Fitting a minibinder to the edge strand of SRP9

A tyrosine sits on an exposed strand of the signal recognition particle 9 kDa protein (SRP9), and a strand and both helices of our 87-residue starting binder gather around it. In what follows, the structures and every change in binding are computed, and none has been confirmed by measurement.

The target is the metazoan protein: MPYYQTWEEFARAAEKLYLTDPMKVRVVLKYRHCDGNLCVKVTDNAACLQYKTDQAQDVKKIEKLHGKLMRLMVSKETHSGSMEMD

The starting binder is: DDLELDDDDGVVIYTPLEKEGNVKHLTFRIVRSPAYRAARKKSALGRAVARLERRAKRRARRVARRLRRRAAKKGRKVKFEMIEINQ

That tyrosine is target Tyr31. The binder's first strand pairs with the strand carrying it, while the binder's second helix lies against the target helix that bears Glu63, Met70 and Glu77. Each step makes a few replacements in the running best, initially the starting binder.

The first step is K19E, L26M and R55I. Binder Lys19 rests on target Met23, Leu26 on target Met73, and Arg55 forms a salt bridge with target Glu63. As long as these are included, the binder is predicted to track the running best closely, so they are not kept. Glu19 only grazes Met23, Met26 has no stable partner, and Ile55 still leans on Glu63. The salt bridge appears dispensable.

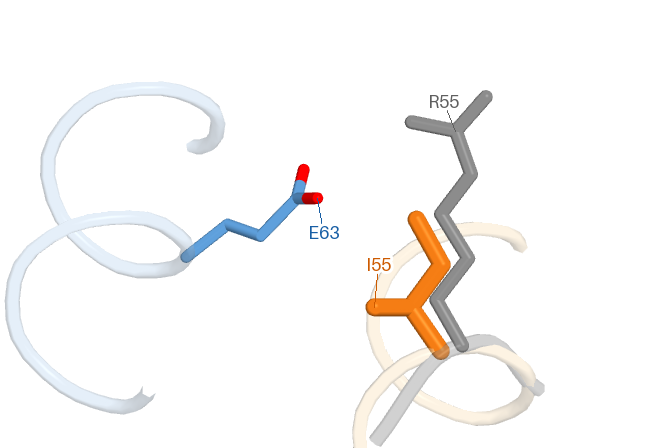
R55I beside target Glu63, with the old side chain gray, the new one orange and the target's residues blue. Throughout, dashed lines are the polar contacts of just the one model drawn; a bond that most other predictions lack is treated as absent in the text.

Next come L45I and R76N. Binder Leu45 nestles among target Tyr31, Asn37, Leu38 and Asp54, and Arg76 pairs with target Glu77. Introduced into the running best, they produce no net change in predicted binding and are set aside. Ile45 keeps Tyr31 and Asp54 and reaches toward target Ala56 and Val59, while Asn76 hardly meets Glu77. This pocket seems to accept more than one aliphatic shape.

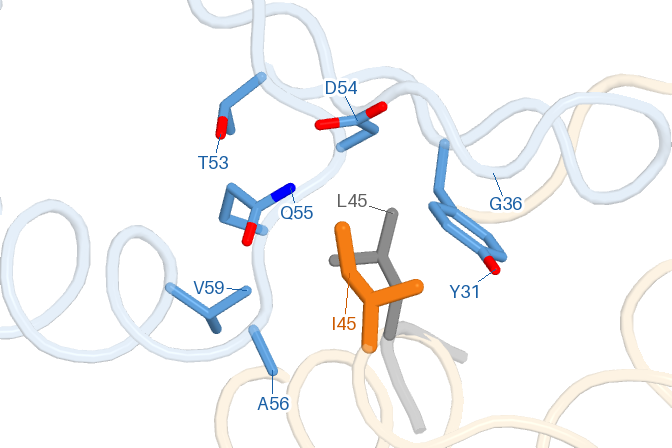
L45I among target Tyr31, Gly36, Asp54, Gln55, Ala56 and Val59.

Step three combines D9G, I13V and Y14F. Binder Asp9 brushes target Tyr31 and Arg32, Ile13 lies on target Leu29, and Tyr14 on target Arg26. Upon these replacements, the modelled complex forms about as readily, and the running best stands. Val13 now meets target Val28, and Phe14 makes a backbone hydrogen bond with target Val27, suggesting that the strand has slipped into another register.

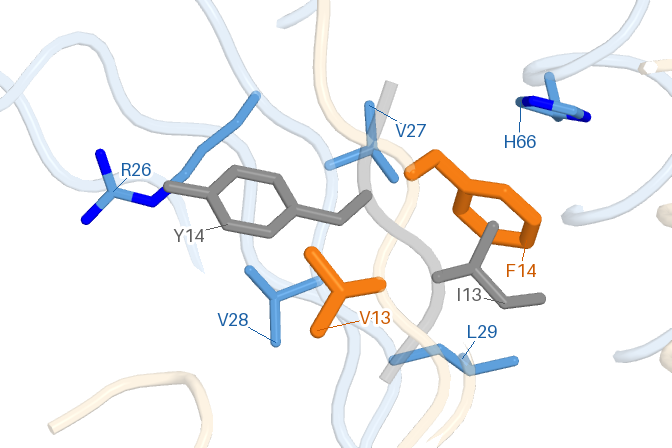
Y14F and I13V beside target Arg26, Val27, Val28, Leu29 and His66.

A56Q and R59E follow. Binder Ala56 grazes target His66, while Arg59 lies on target Gly67 and Met70, near the like charge of target Arg71. The model says the pair leaves the interface about as strong, and neither is kept. Gln56 hydrogen bonds to His66 and Glu59 bridges to Arg71. Such polar contacts may only repay the cost of shedding water.

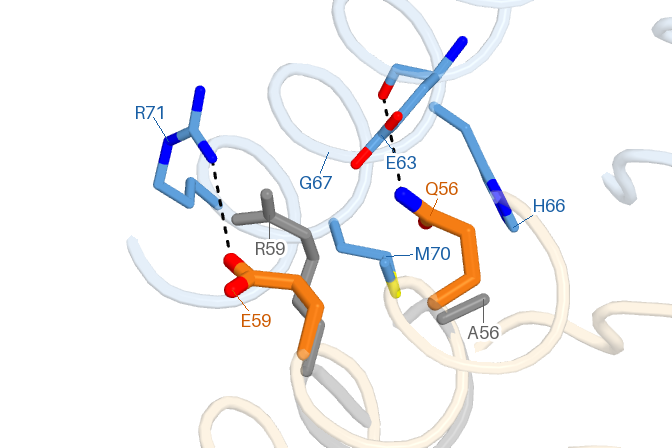
R59E and A56Q facing target Glu63, His66, Gly67, Met70 and Arg71.

Step five tries D8N, Y14I and T15I. Binder Asp8 skims target Tyr31 and Arg32, Tyr14 lies on Arg26, and Thr15 lightly touches target Val25, Val27, His66 and Met70. With these included, the binder is expected to match the running best, which stays. Asn8 settles on target Arg32 and Cys34, Ile14 moves to Val28, and Ile15 pairs its backbone with Val27 and presses against His66 and Met70. Gains at position 15 could be masking a loss at 14.

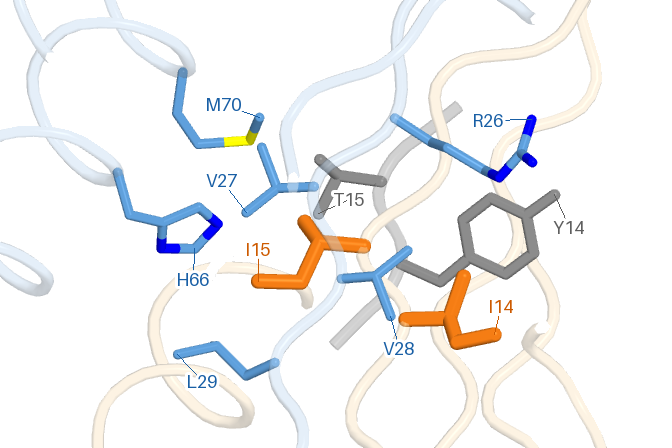
T15I and Y14I beside target Arg26, Val27, Val28, His66 and Met70.

Then come D8E, A48E and R70P. Binder Asp8 skims target Arg32, Ala48 touches target Val59, and Arg70 lies on target Val74 while hydrogen bonding to Thr78. Introduced together, they produce no net change in computed binding and are dropped. Glu8 bridges to Arg32, Glu48 stays on Val59, and Pro70 rests on Thr78. Binder Leu26 loses target Met73 and Arg76 loses Glu77, which may cancel any benefit in the loop.

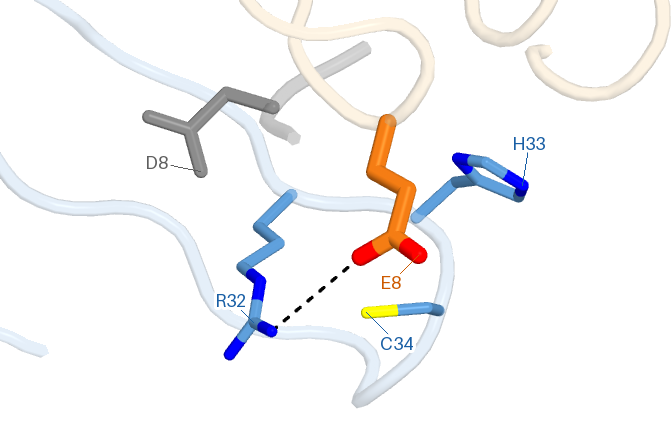
D8E near target Arg32, His33 and Cys34, with the old binder laid onto the new pose.

Step seven is P16K and E18M. Binder Pro16 and Glu18 make only glancing contact with target Val25 and Met23, respectively. Upon these replacements, the complex is predicted to form more readily, and this becomes the running best. Lys16 lies along target Arg26, binder Thr15 gains a backbone hydrogen bond with Val27, and Met18 remains peripheral. Proline lacks an amide hydrogen and suits strands poorly, so removing it plausibly helps the pairing, though its effect is not isolated.

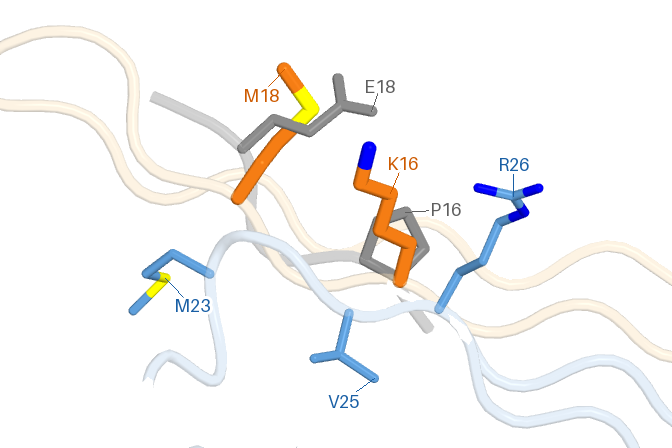
P16K and E18M near target Met23, Val25 and Arg26.

D6Q, M18D and R70V are next. Binder Asp6 bridges to target Arg32, Met18 grazes Met23, and Arg70 lies on target Val74 and bonds to its backbone. The model says the trio strengthens the interface, and all three are carried forward. Gln6 has no lasting contact and Asp18 stays peripheral, but Val70 sits against target Glu77 and Thr78, and binder Lys16 now bonds to the backbone of Met23. A compact side chain at 70 may let the helix end settle.

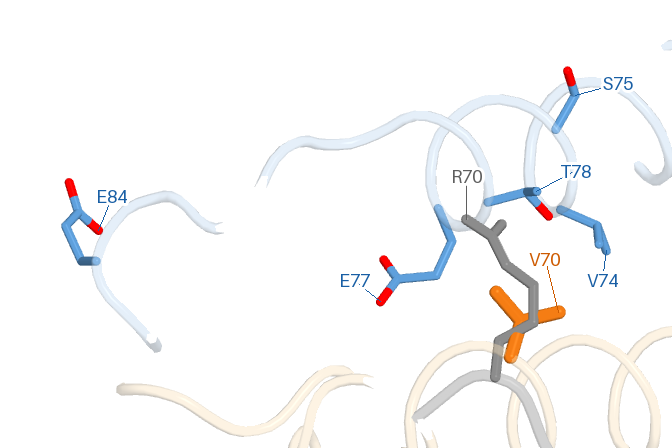
R70V near target Val74, Glu77 and Thr78.

Step nine makes Y14I, L26T and R66I. Binder Tyr14, Leu26 and Arg66 rest on target Arg26, Met73 and Val74, respectively. As long as these are included, the binder is predicted to underperform the running best, and they are discarded. Ile14 shifts to Val28, Thr26 loses Met73, and Ile66 scarcely reaches Val74. Y14I was tolerated earlier in different company, so the loss may reflect several contacts thinning at once.

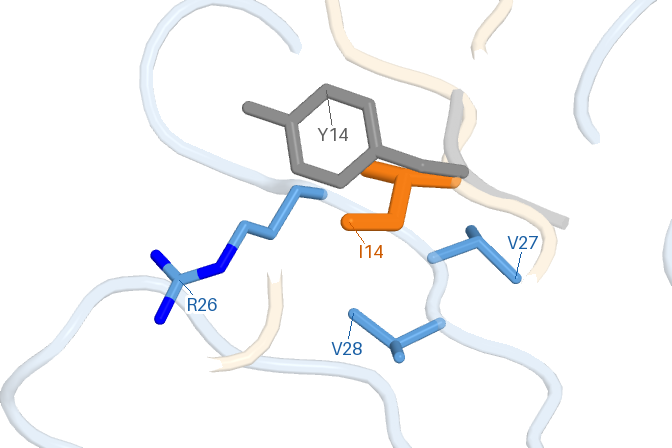
Y14I beside target Arg26, Val27 and Val28.

Y14E and V70I come next. Binder Tyr14 covers target Arg26, and Val70 touches target Glu77 and Thr78. Introduced into the running best, they produce a loss in predicted binding and are not kept. Glu14 gains a salt bridge with Arg26, but Ile70 loses Thr78 and binder Lys16 loses its bond to Met23. Charge pairing may be a poor substitute for a ring against the arginine, although either replacement could be responsible.

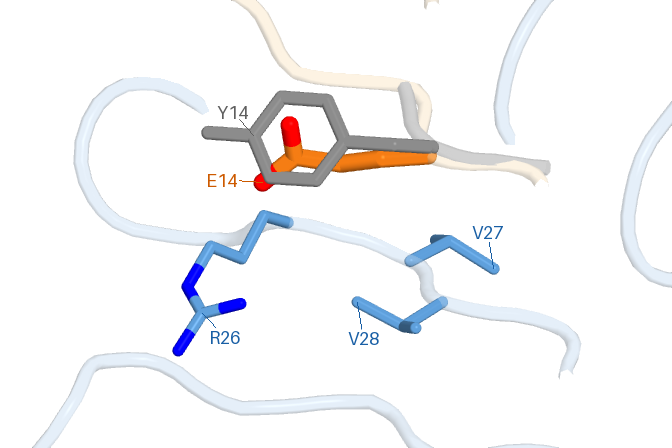
Y14E beside target Arg26, Val27 and Val28.

Step eleven brings L3P, A35K and R55A. Binder Leu3 has no regular partner, Ala35 touches target His33, and Arg55 bridges to Glu63. Upon these replacements, the modelled complex forms more readily, giving a new running best. The backbone of Pro3 bonds to target Lys30, Lys35 makes no steady contact, and Ala55 still touches Glu63. Binder Glu4 takes over from Asp2 against target Arg26 and Val28. Proline may hold the loop in this arrangement, but the credit belongs to the set.

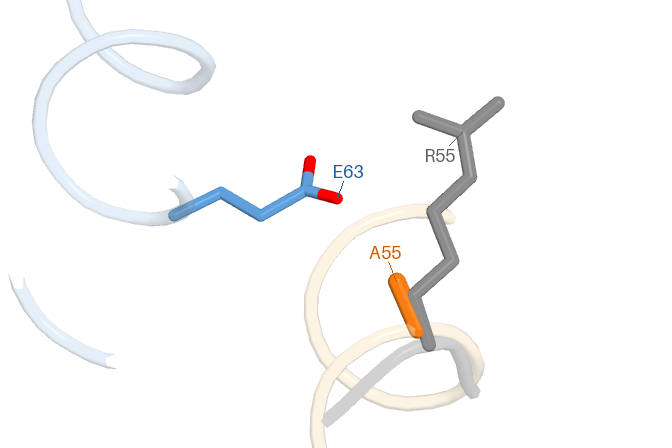
R55A beside target Glu63.

Y36S, R66Y and K74M follow. Binder Tyr36 lies on target Tyr31, Arg66 on Val74, and Lys74 bonds to the backbone of target Glu77, Thr78 and Ser80. The model says these weaken the interface, so the running best stays. Ser36 touches His33 instead of Tyr31, Tyr66 keeps Val74, and Met74 has no stable contact. Likely costs are the lost aromatic packing and the lost amine, which suits the free carbonyls at the end of a helix.

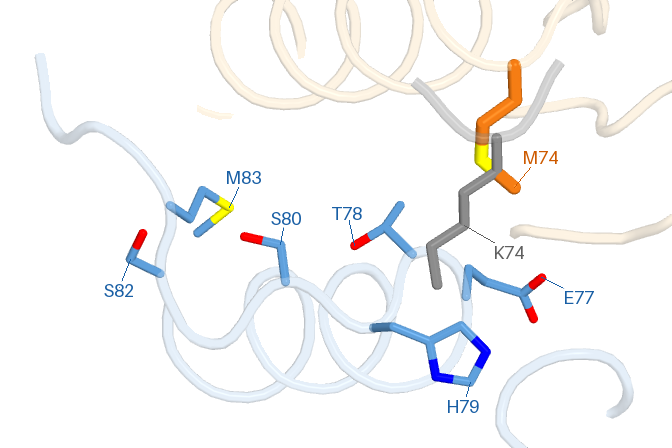
K74M near target Glu77, Thr78, His79 and Ser80.

Step thirteen is K24L, L45V and R76L. Binder Lys24 and Arg76 both bridge to target Glu77, with Lys24 also on Met23, and Leu45 sits by Tyr31 and Asp54. With these included, the binder is expected to track the running best closely, and they are left out. Leu24 keeps Met23, Val45 keeps Tyr31 and Asp54, and Leu76 loses contact. Binder Lys74 now pairs with Glu77, perhaps making up for the missing bridges.

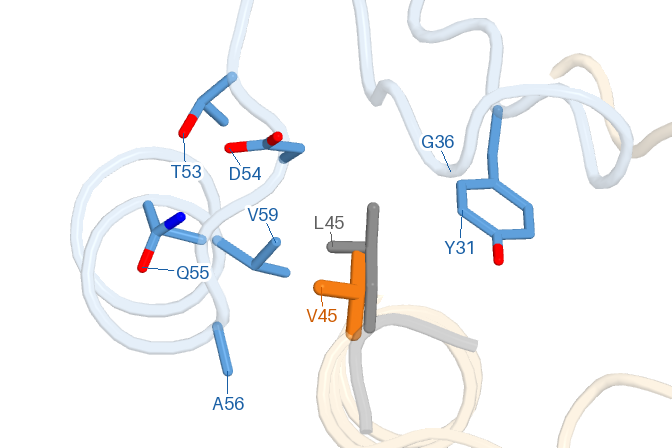
L45V among target Tyr31, Asp54, Gln55 and Val59.

Next are D8G, I13T and A44I. Binder Asp8 and Ala44 graze target Arg32 and Ala56, respectively, while Ile13 meets target Leu29 through both backbone and side chain. Introduced together, they produce a large loss in predicted binding and are discarded. Gly8 and Ile44 remain marginal. Thr13 keeps the backbone bond but loses the packing, and binder Pro3 and Glu4 let go of Lys30 and Arg26. A polar group beside Leu29 and a floppier loop are both plausible causes.

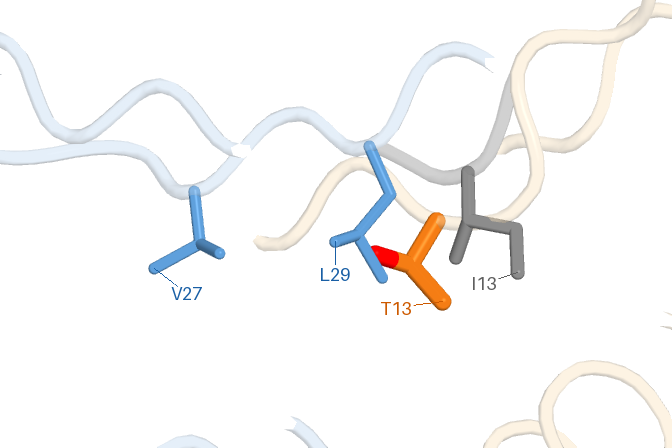
I13T beside target Val27 and Leu29.

Step fifteen combines Y14Q, A44Y and A55K. Binder Tyr14 lies on target Arg26, Ala44 skims Ala56, and Ala55 touches Glu63. Upon these replacements, the complex is predicted to form less readily, and they are dropped. Tyr44 reaches Ala56 and Lys55 restores the bridge to Glu63, but Gln14 moves to Val28, and binder Pro3 and Asp7 lose target Lys30 and Arg32. The losses along the strand seem to outweigh the additions on the helix.

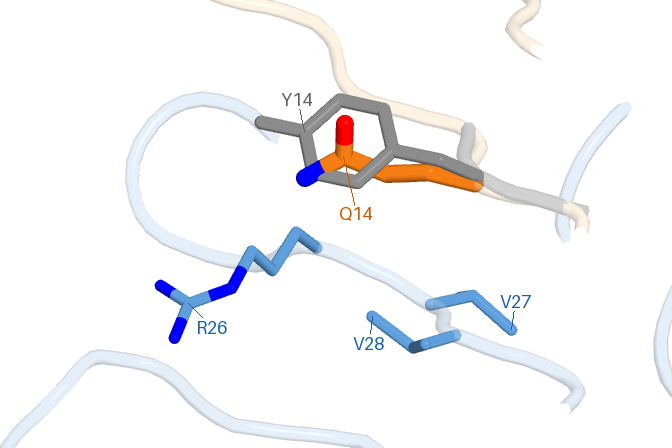
Y14Q beside target Arg26, Val27 and Val28.

E4I, Y14F and G46A follow. Binder Glu4 bridges to target Arg26 and Lys41 and lies on Val28, Tyr14 rests on Arg26, and Gly46 skims Tyr31. The model says these greatly weaken the interface, and none is kept. Phe14 retains Arg26 and Ala46 meets Tyr31, but Ile4 only brushes Lys30, and binder Pro3, Asp9 and Lys16 lose hydrogen bonds. Since Y14F was tolerated before, losing the acidic anchor is the likeliest explanation, though crowding at 46 remains possible.

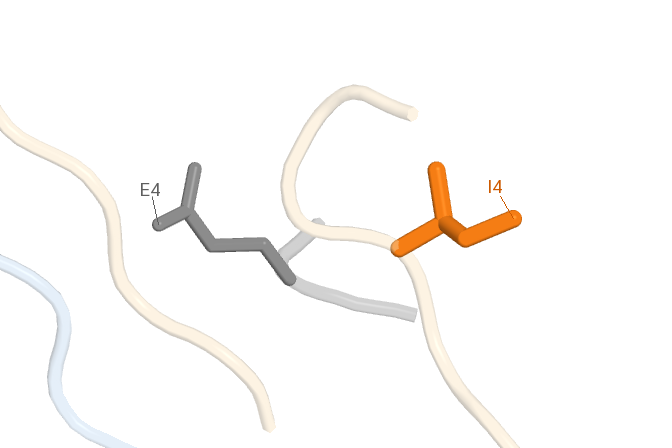
E4I, with the old binder laid onto the new pose and no target residue close enough to be drawn.

The overall best comes from step eleven and carries L3P, D6Q, P16K, E18D, A35K, R55A and R70V. It is predicted to bind far better than the start, and its modelled interface is confident.

Its sequence is: DDPELQDDDGVVIYTKLDKEGNVKHLTFRIVRSPKYRAARKKSALGRAVARLERAAKRRARRVARRLRRVAAKKGRKVKFEMIEINQ

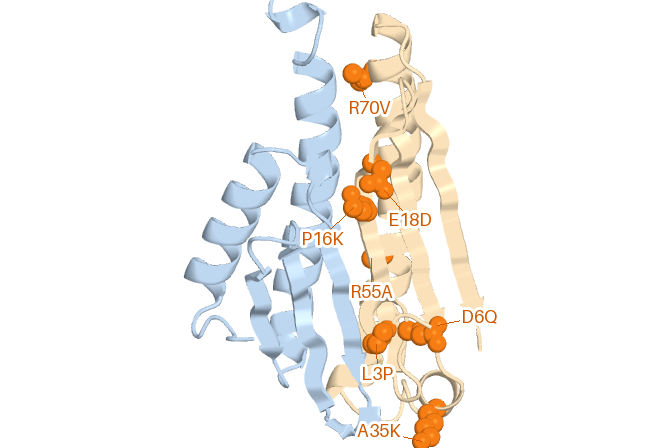
The whole final complex, with the target pale blue, the binder pale orange and side chains that differ from the start as orange spheres.

The predictions favor a binder that extends the target's sheet, with binder Val11, Ile13 and Thr15 pairing with target Tyr31, Leu29 and Val27. They favor a hydrophobic side chain at 13, tyrosine at 14 against target Arg26, and lysine over proline at 16. In the preceding loop, Pro3 and an acidic Glu4 facing target Arg26 and Lys41 accompany the best result.

Around target Tyr31, the favored partners are binder Tyr36 and an aliphatic residue at 45. Farther along, binder Leu52, Val63 and Leu67 cover target Val59, Met70 and Met73, compact Val70 meets Thr78, and Lys74 caps the target helix. Alanine suffices at 55.

Because replacements came in groups, these preferences are inferences. The predictions argue against stripping the charge from 4 or 74, making 13 or 14 small and polar, and giving up the ring at 36. They offer little reward for adding salt bridges along the helix, and none for trading strand contacts to get them.